The target is a DUF4258 domain-containing protein from Acetobacteraceae.

Here is its sequence: MPHDAERRRLQNAITQGARIVWTAHAKERSQERHISKLIAERVLRRGNIDQIEAPLNGDEAWRVVGTDNDGRRIGVVVTLKDDVCIIRIITVMALR

And here is our starting binder, a nanobody, numbered sequentially along its chain: QVQLQESGGGLVQAGGSLRLSCAASGRTSSIAATGWFRQAPGKEREFVATVNSLDPDPVYADFVKGRFTLSRDNAKNMVYLQMNSLKPEDTAVYYCGASSSWGDPRDVANFAYWGQGTQVTVSS

In silico complex, binder last:
Amino acid sequence: MPHDAERRRLQNAITQGARIVWTAHAKERSQERHISKLIAERVLRRGNIDQIEAPLNGDEAWRVVGTDNDGRRIGVVVTLKDDVCIIRIITVMALR
Amino acid sequence: QVQLQESGGGLVQAGGSLRLSCAASGRTSSIAATGWFRQAPGKEREFVATVNSLDPDPVYADFVKGRFTLSRDNAKNMVYLQMNSLKPEDTAVYYCGASSSWGDPRDVANFAYWGQGTQVTVSS
């Protein structure tokens, strides 16, 4: 699978109890798109990374993709702060 | 390292439409978000519409109320703002902006790269 190294880093952080922090923007998108915190966090645990972006002055961001209980494809964009064990959720989306 | 160039501004009567274009060049793969802000005389630059590179749905300011649509052509490194039902209150210099970080996409402070701006004037 593509991005297996990044997926392993994410899984290791989750297993080590990383704190999941939602940005204000991600909370707004969660409400707009009816993607619960529980579904988004399940996607982080079980999903695969389909895209990575490394902007010049920002942390590398990973889009994790999975499905909700109705089969809707869900994307969750995160950054991982390894040194403080924080996973920031940047946005959530329904994919087509 | 990112250059932005706006076009498409002009004078239009209230109720009219304009389409703004923004061409991005340079290290465009480093852009986290891009979109449009505006500045009327004597006012601060304000958020209009932006889009994140990993989330295809734009965010819009409340005052847009469905009148403006942001779209992208990634093959050409272009971002567009279709502005319909224009009002005199929309009169401003419109700036294309780009962010290289994952901050709030509505916050002007997150955008470090700017074009020269294009004037939009809506007459009553």
């Amino acid at each position: 699978m593509p991005h297996d190294a990044e997926r392993r880093r994410l899984q290791n952080a989750i297993t080590q109890g990383a704190r999941i922090v939602w940005t204000a923007h991600a909370k707004e998108r969660s409400q707009e798109r009816h993607i619960s915190k529980l579904i988004a966090e399940r996607v982080l645990r079980r999903g695969n990374i389909d895209q990575i972006e490394a902007p010049l002055n920002g942390d590398e961001a990973w889009r994790v993709v999975g499905t909700d209980n109705d089969g809707r494809r869900i994307g969750v964009v995160v950054t991982l702060k390894d040194d403080v064990c924080i996973i920031r959720i940047i946005t959530v989306m329904a994919l087509r | 390292q990112v250059q932005l160039q706006e076009s498409g501004g002009g004078l239009v009567q209230a109720g009219g439409s304009l389409r703004l274009s923004c061409a991005a060049s340079g290290r465009t793969s480093s852009i986290a978000a891009t979109g449009w802000f505006r500045q009327a005389p004597g006012k601060e630059r304000e958020f209009v519409a932006t889009v994140n590179s990993l989330d295809p749905d734009p965010v819009y300011a409340d005052f847009v109320k469905g009148r403006f649509t942001l779209s992208r052509d990634n093959a050409k490194n272009m971002v567009y703002l279709q502005m319909n039902s224009l009002k005199p209150e929309d009169t401003a210099v419109y700036y294309c902006g780009a962010s290289s970080s994952w901050g709030d996409p509505r916050d002007v402070a997150n955008f470090a790269y700017w074009g020269q701006g294009t004037q939009v004037t809506v007459s009553s």

Every structure and outcome we discuss is a computer prediction, and none has been measured.

## Variant 1: positions 56 and 100

If we test Pro56→Gly with Ser100→Arg, the binder is predicted to come out behind the running best, for now the starting design. Ser100 hydrogen-bonds to the target's loop at Asn57 and Gly58, while Pro56 only grazes target Met93. The variant has no reliable pose. Arginine may crowd that loop, or glycine may loosen the binder's CDR2.

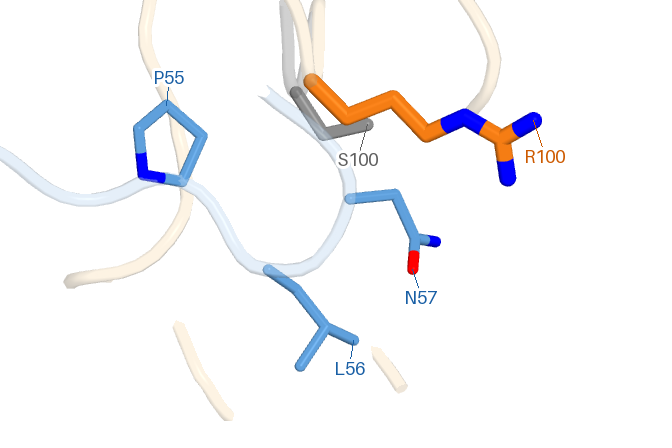
Here is Ser100→Arg, with the old side chain gray, the new one orange, and target Pro55, Leu56 and Asn57 blue. These views use one predicted model apiece and draw its polar contacts as dashes; the text goes by what most predictions agree on, which may be fewer bonds.

## Variant 2: positions 57 and 101

Asp57→Ser with Ser101→Ile probably impairs binding, the prediction says. Asp57 lies against target Arg33 and forms a salt bridge with it, whereas Ser101 hardly reaches the target. No convincing complex emerges, perhaps because serine gives up the charge and offers little surface in return.

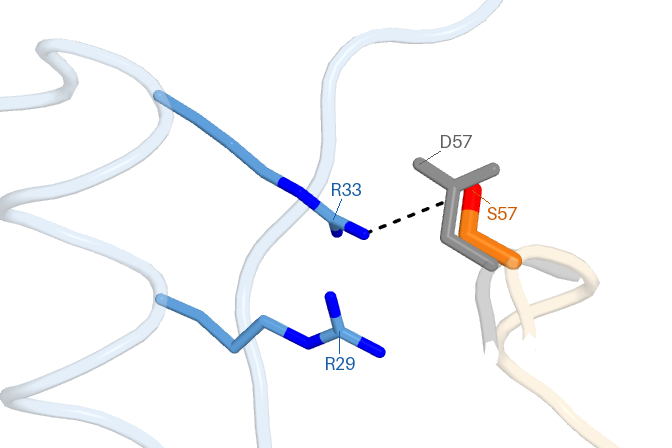
We see Asp57→Ser beside target Arg29 and Arg33.

## Variant 3: positions 53 and 102

With Ser53→Arg and Trp102→Tyr, the modelled binder appears to hold the target less tightly. Arg53 gains a salt bridge to target Glu53. But Tyr102 loses tryptophan's packing against target Pro55 and Thr79, and its hydrogen bond to the Asp59 backbone. The smaller ring may underfill this site.

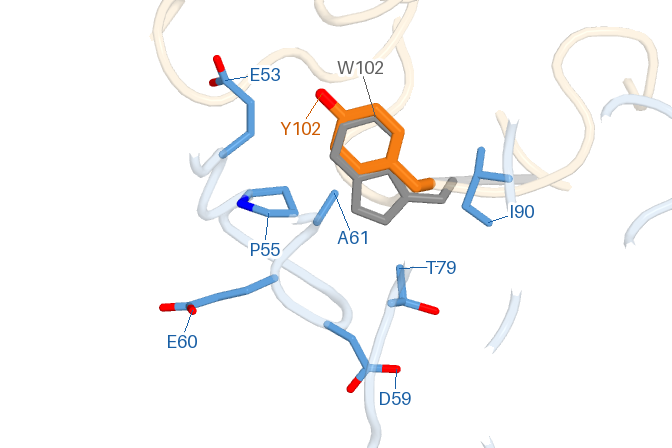
This is Trp102→Tyr among target Glu53, Pro55, Asp59, Ala61, Thr79 and Ile90.

## Variant 4: positions 55 and 102

If we test Asp55→Trp with Trp102→His, we expect it to fall far behind the running best. Binder Asp55 pairs with target Arg29 and Arg33 and hydrogen-bonds to Thr91. We remove that charge and shrink the ring at 102 together, so either could explain why no dependable pose is found.

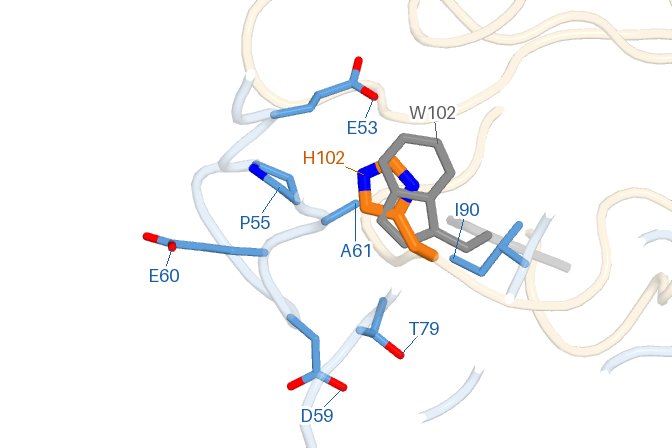
Here Trp102→His sits by target Glu53, Pro55, Ala61 and Ile90.

## Variant 5: positions 56 and 106

Pro56→Leu with Arg106→Glu is predicted to impair binding severely. Arg106 forms a salt bridge with target Glu28, so glutamate could turn attraction into repulsion. Losing proline could also reshape CDR2, but without a trustworthy pose both remain guesses.

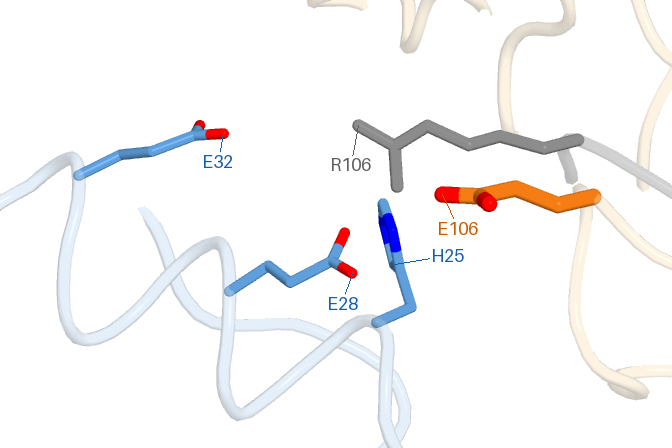
Arg106→Glu is drawn with target His25, Glu28 and Glu32.

## Variant 6: positions 31, 34 and 57

With Ile31→Thr, Thr34→Ser and Asp57→Tyr, the modelled binder appears to bind far more tightly. All three changes enter the running best. Tyr57 gives up the salt bridge but still rests against target Arg33, reaches Met93 and hydrogen-bonds to the Ala94 backbone. Binder Thr31 merely brushes target Pro55, and Ser34 makes no lasting contact. Tyrosine's reach is the likeliest explanation, though we haven't isolated it.

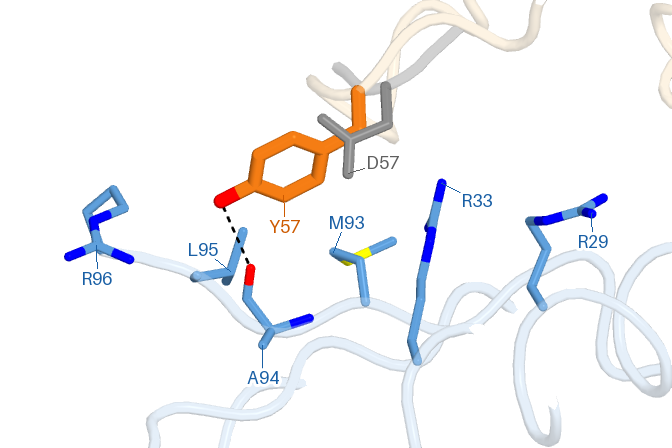
We see Asp57→Tyr with target Arg29, Arg33, Met93 and Ala94.

## Variant 7: positions 100 and 105

If Ser100→Tyr and Pro105→Thr are tested, we expect them to trail the new running best. Tyr100 lies against target Pro55 and Leu56, but serine's hydrogen bonds to Asn57 and Gly58 disappear. Thr105 only skims target His25, where proline packed. The added packing seems a poor trade for these losses.

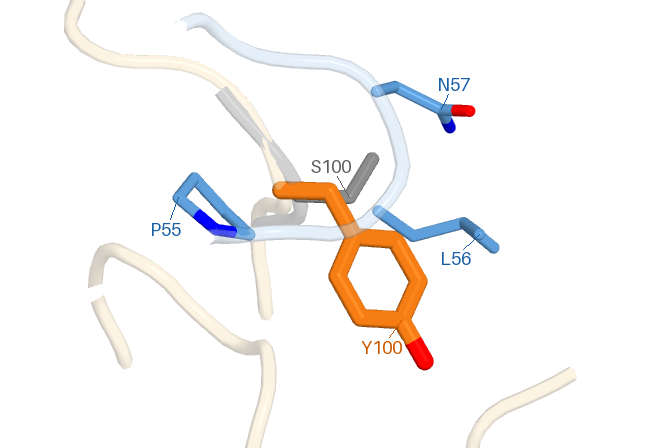
This is Ser100→Tyr beside target Pro55, Leu56 and Asn57.

## Variant 8: positions 53, 55 and 102

Combining Ser53→Leu, Asp55→Glu and Trp102→Val probably weakens binding greatly, according to the computation. No pose is credible, so we reason from the old contacts. Valine can hardly span target Glu53, Pro55, Ala61 and Ile90 as tryptophan does, and its side chain cannot hydrogen-bond. The other changes may contribute too.

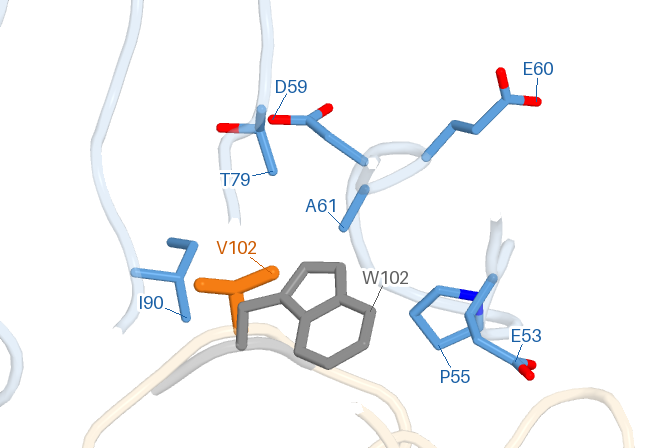
Trp102→Val is laid onto the earlier design's pose, near target Glu53, Pro55, Ala61 and Ile90.

## Variant 9: positions 53, 55 and 106

With Ser53→Phe, Asp55→Glu and Arg106→Tyr, predicted binding appears far weaker. Again the pose is uncertain. Glutamate keeps aspartate's charge but may be too long to fit against target Arg33 and Thr91. Phenylalanine may crowd target Glu53, and tyrosine cannot keep the salt bridge to Glu28.

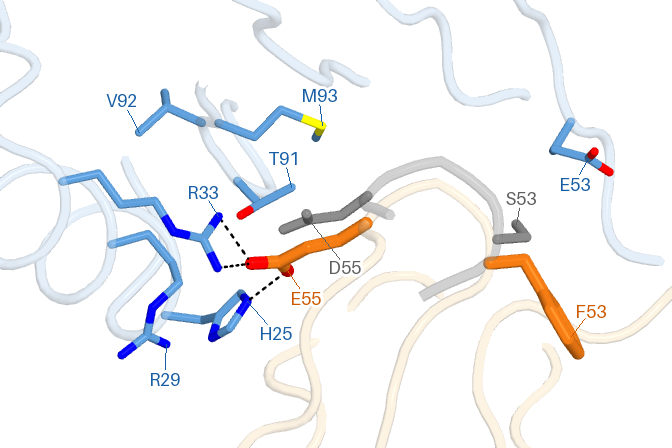
Here are Asp55→Glu and Ser53→Phe, with target Arg33, Glu53, Thr91 and Met93.

## Variant 10: positions 27 and 56

If we try Arg27→Leu with Pro56→Trp, it is predicted to finish far behind the running best. Position 27 grazes target Leu56 either way. Proline's contact with target Leu95 goes, and tryptophan finds no steady partner. Binder Leu54 also loses its hold on target Gln51 and Arg63, which suggests that CDR2 shifts.

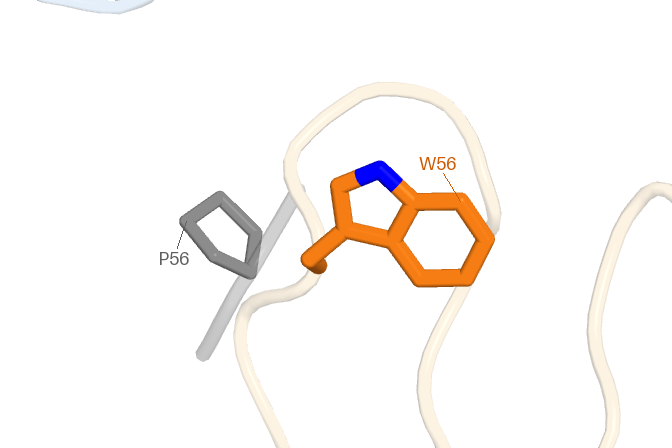
We see Pro56→Trp, with the old binder laid onto the new pose and no target residue near enough to draw.

## Variant 11: positions 56 and 101

Pro56→His with Ser101→Asp is expected to impair binding sharply. Histidine trades packing against target Leu95 for a hydrogen bond to Arg63, while Asp101 stays at the fringe. These contacts don't explain so large a drop, though proline's rigidity may matter.

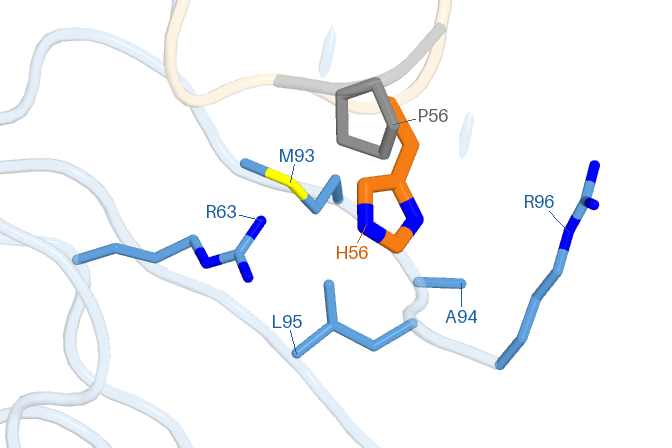
Pro56→His appears with target Arg63, Met93 and Leu95.

## Variant 12: positions 33 and 53

With Ala33→Thr and Ser53→Val, the modelled binder appears to bind more tightly, and we carry both forward. Val53 keeps the packing against target Glu53 and adds a backbone hydrogen bond to Gln51. Compact, branched valine may steady the backbone where longer residues fit poorly. Binder Thr33 has no consistent target contact but could help indirectly.

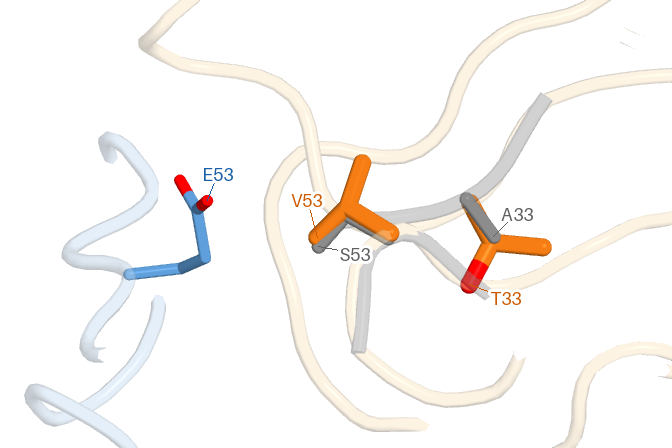
Here are Ser53→Val and Ala33→Thr, with target Glu53.

## Variant 13: positions 30, 58 and 102

If Ser30→Lys, Pro58→Asn and Trp102→Met are tested, we expect them to land far behind the running best. Ser30 and Pro58 make backbone hydrogen bonds to target Leu56 and Arg29, respectively, and methionine lacks tryptophan's flat ring and hydrogen-bond donor. The variant cannot be placed reliably, and any of the three could be responsible.

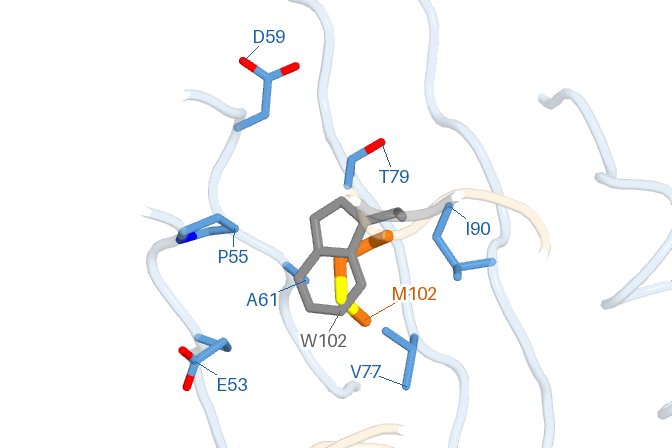
This is Trp102→Met among target Glu53, Pro55, Ala61 and Ile90.

## Variant 14: positions 52 and 106

Asn52→Tyr with Arg106→Ile probably improves binding, by this prediction, and both join the running best. Asparagine scarcely reaches target Ile90, whereas tyrosine settles against His25, Ile90 and Thr91, plausibly filling space between helix and strand. Ile106 makes no steady contact, so the salt bridge to target Glu28 seems dispensable here.

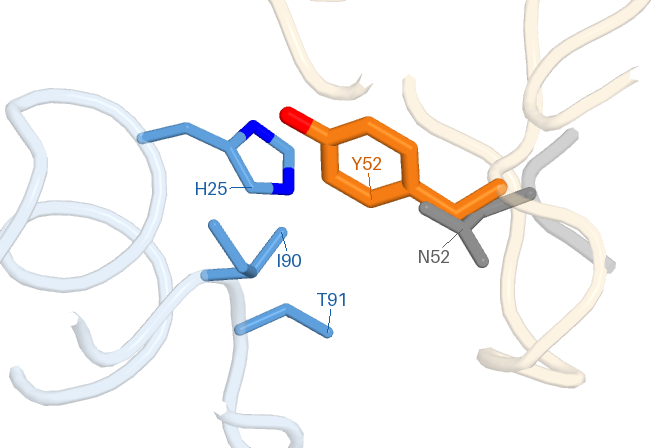
We see Asn52→Tyr with target His25, Ile90 and Thr91.

## Variant 15: positions 55 and 100

With Asp55→Met and Ser100→Glu, computed binding appears much weaker. Methionine cannot replace aspartate's salt bridge to target Arg33, and glutamate may be too large to follow serine against target Asn57 and Gly58. We have no reliable pose to check either idea.

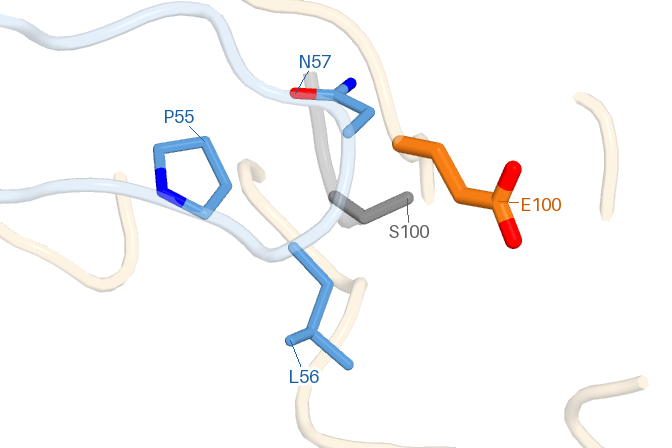
Ser100→Glu is drawn beside target Pro55, Leu56 and Asn57.

## Variant 16: positions 52 and 105

If we test Tyr52→Trp with Pro105→Ala, it is predicted to come out far behind the running best. Tryptophan touches the same residues as tyrosine, but alanine loses target His25. Binder Pro56 and Ser100 also lose packing against target Met93 and Leu56, respectively. The bulkier ring or the missing proline may shift the loops.

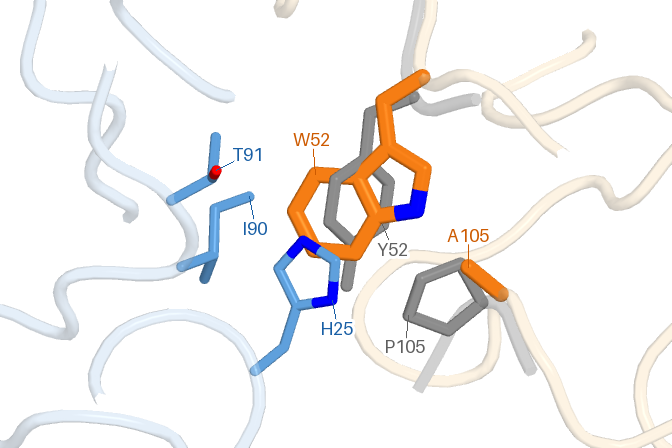
Here are Tyr52→Trp and Pro105→Ala, with target His25, Ile90 and Thr91.

## What this target wants

Our best design is variant 14, predicted to bind far better than the start. It carries Ile31→Thr, Ala33→Thr, Thr34→Ser, Asn52→Tyr, Ser53→Val, Asp57→Tyr and Arg106→Ile.

Here is its sequence: QVQLQESGGGLVQAGGSLRLSCAASGRTSSTATSGWFRQAPGKEREFVATVYVLDPYPVYADFVKGRFTLSRDNAKNMVYLQMNSLKPEDTAVYYCGASSSWGDPIDVANFAYWGQGTQVTVSS

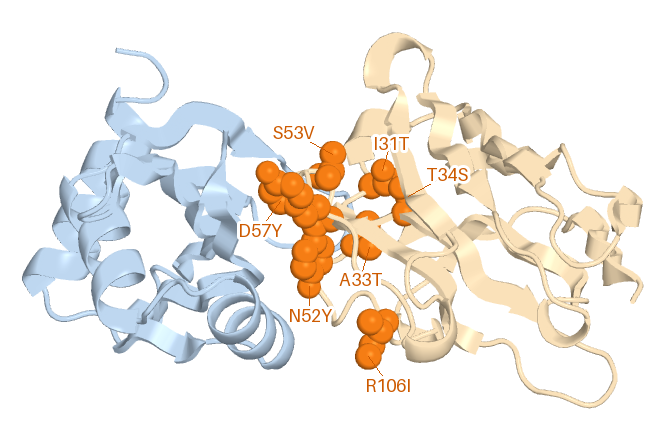
In the whole final complex, the target is pale blue and the binder pale orange, with side chains that differ from the start as orange spheres.

So what should we take away? In the binder's CDR2, the predictions favor tyrosines at 52 and 57, each touching both a helix and a strand of the target. Between them, they favor compact Val53, short acidic Asp55 facing target Arg33, and rigid Pro56. Binder Leu54 packs broadly too, although we never vary it.

In CDR3, they favor small Ser100 hydrogen-bonding to the target's loop, Trp102 supplying a broad ring and a hydrogen bond, and Pro105 against target His25. From CDR1, Ser30 and Ala32 hold that same loop.

The predictions discourage shrinking Trp102, replacing Asp55 or those prolines, and putting long side chains at 53 or 100. Because changes always come in groups, each preference is an inference. Still, the pattern favors adding aromatic packing around the existing anchors, even at the cost of some salt bridges.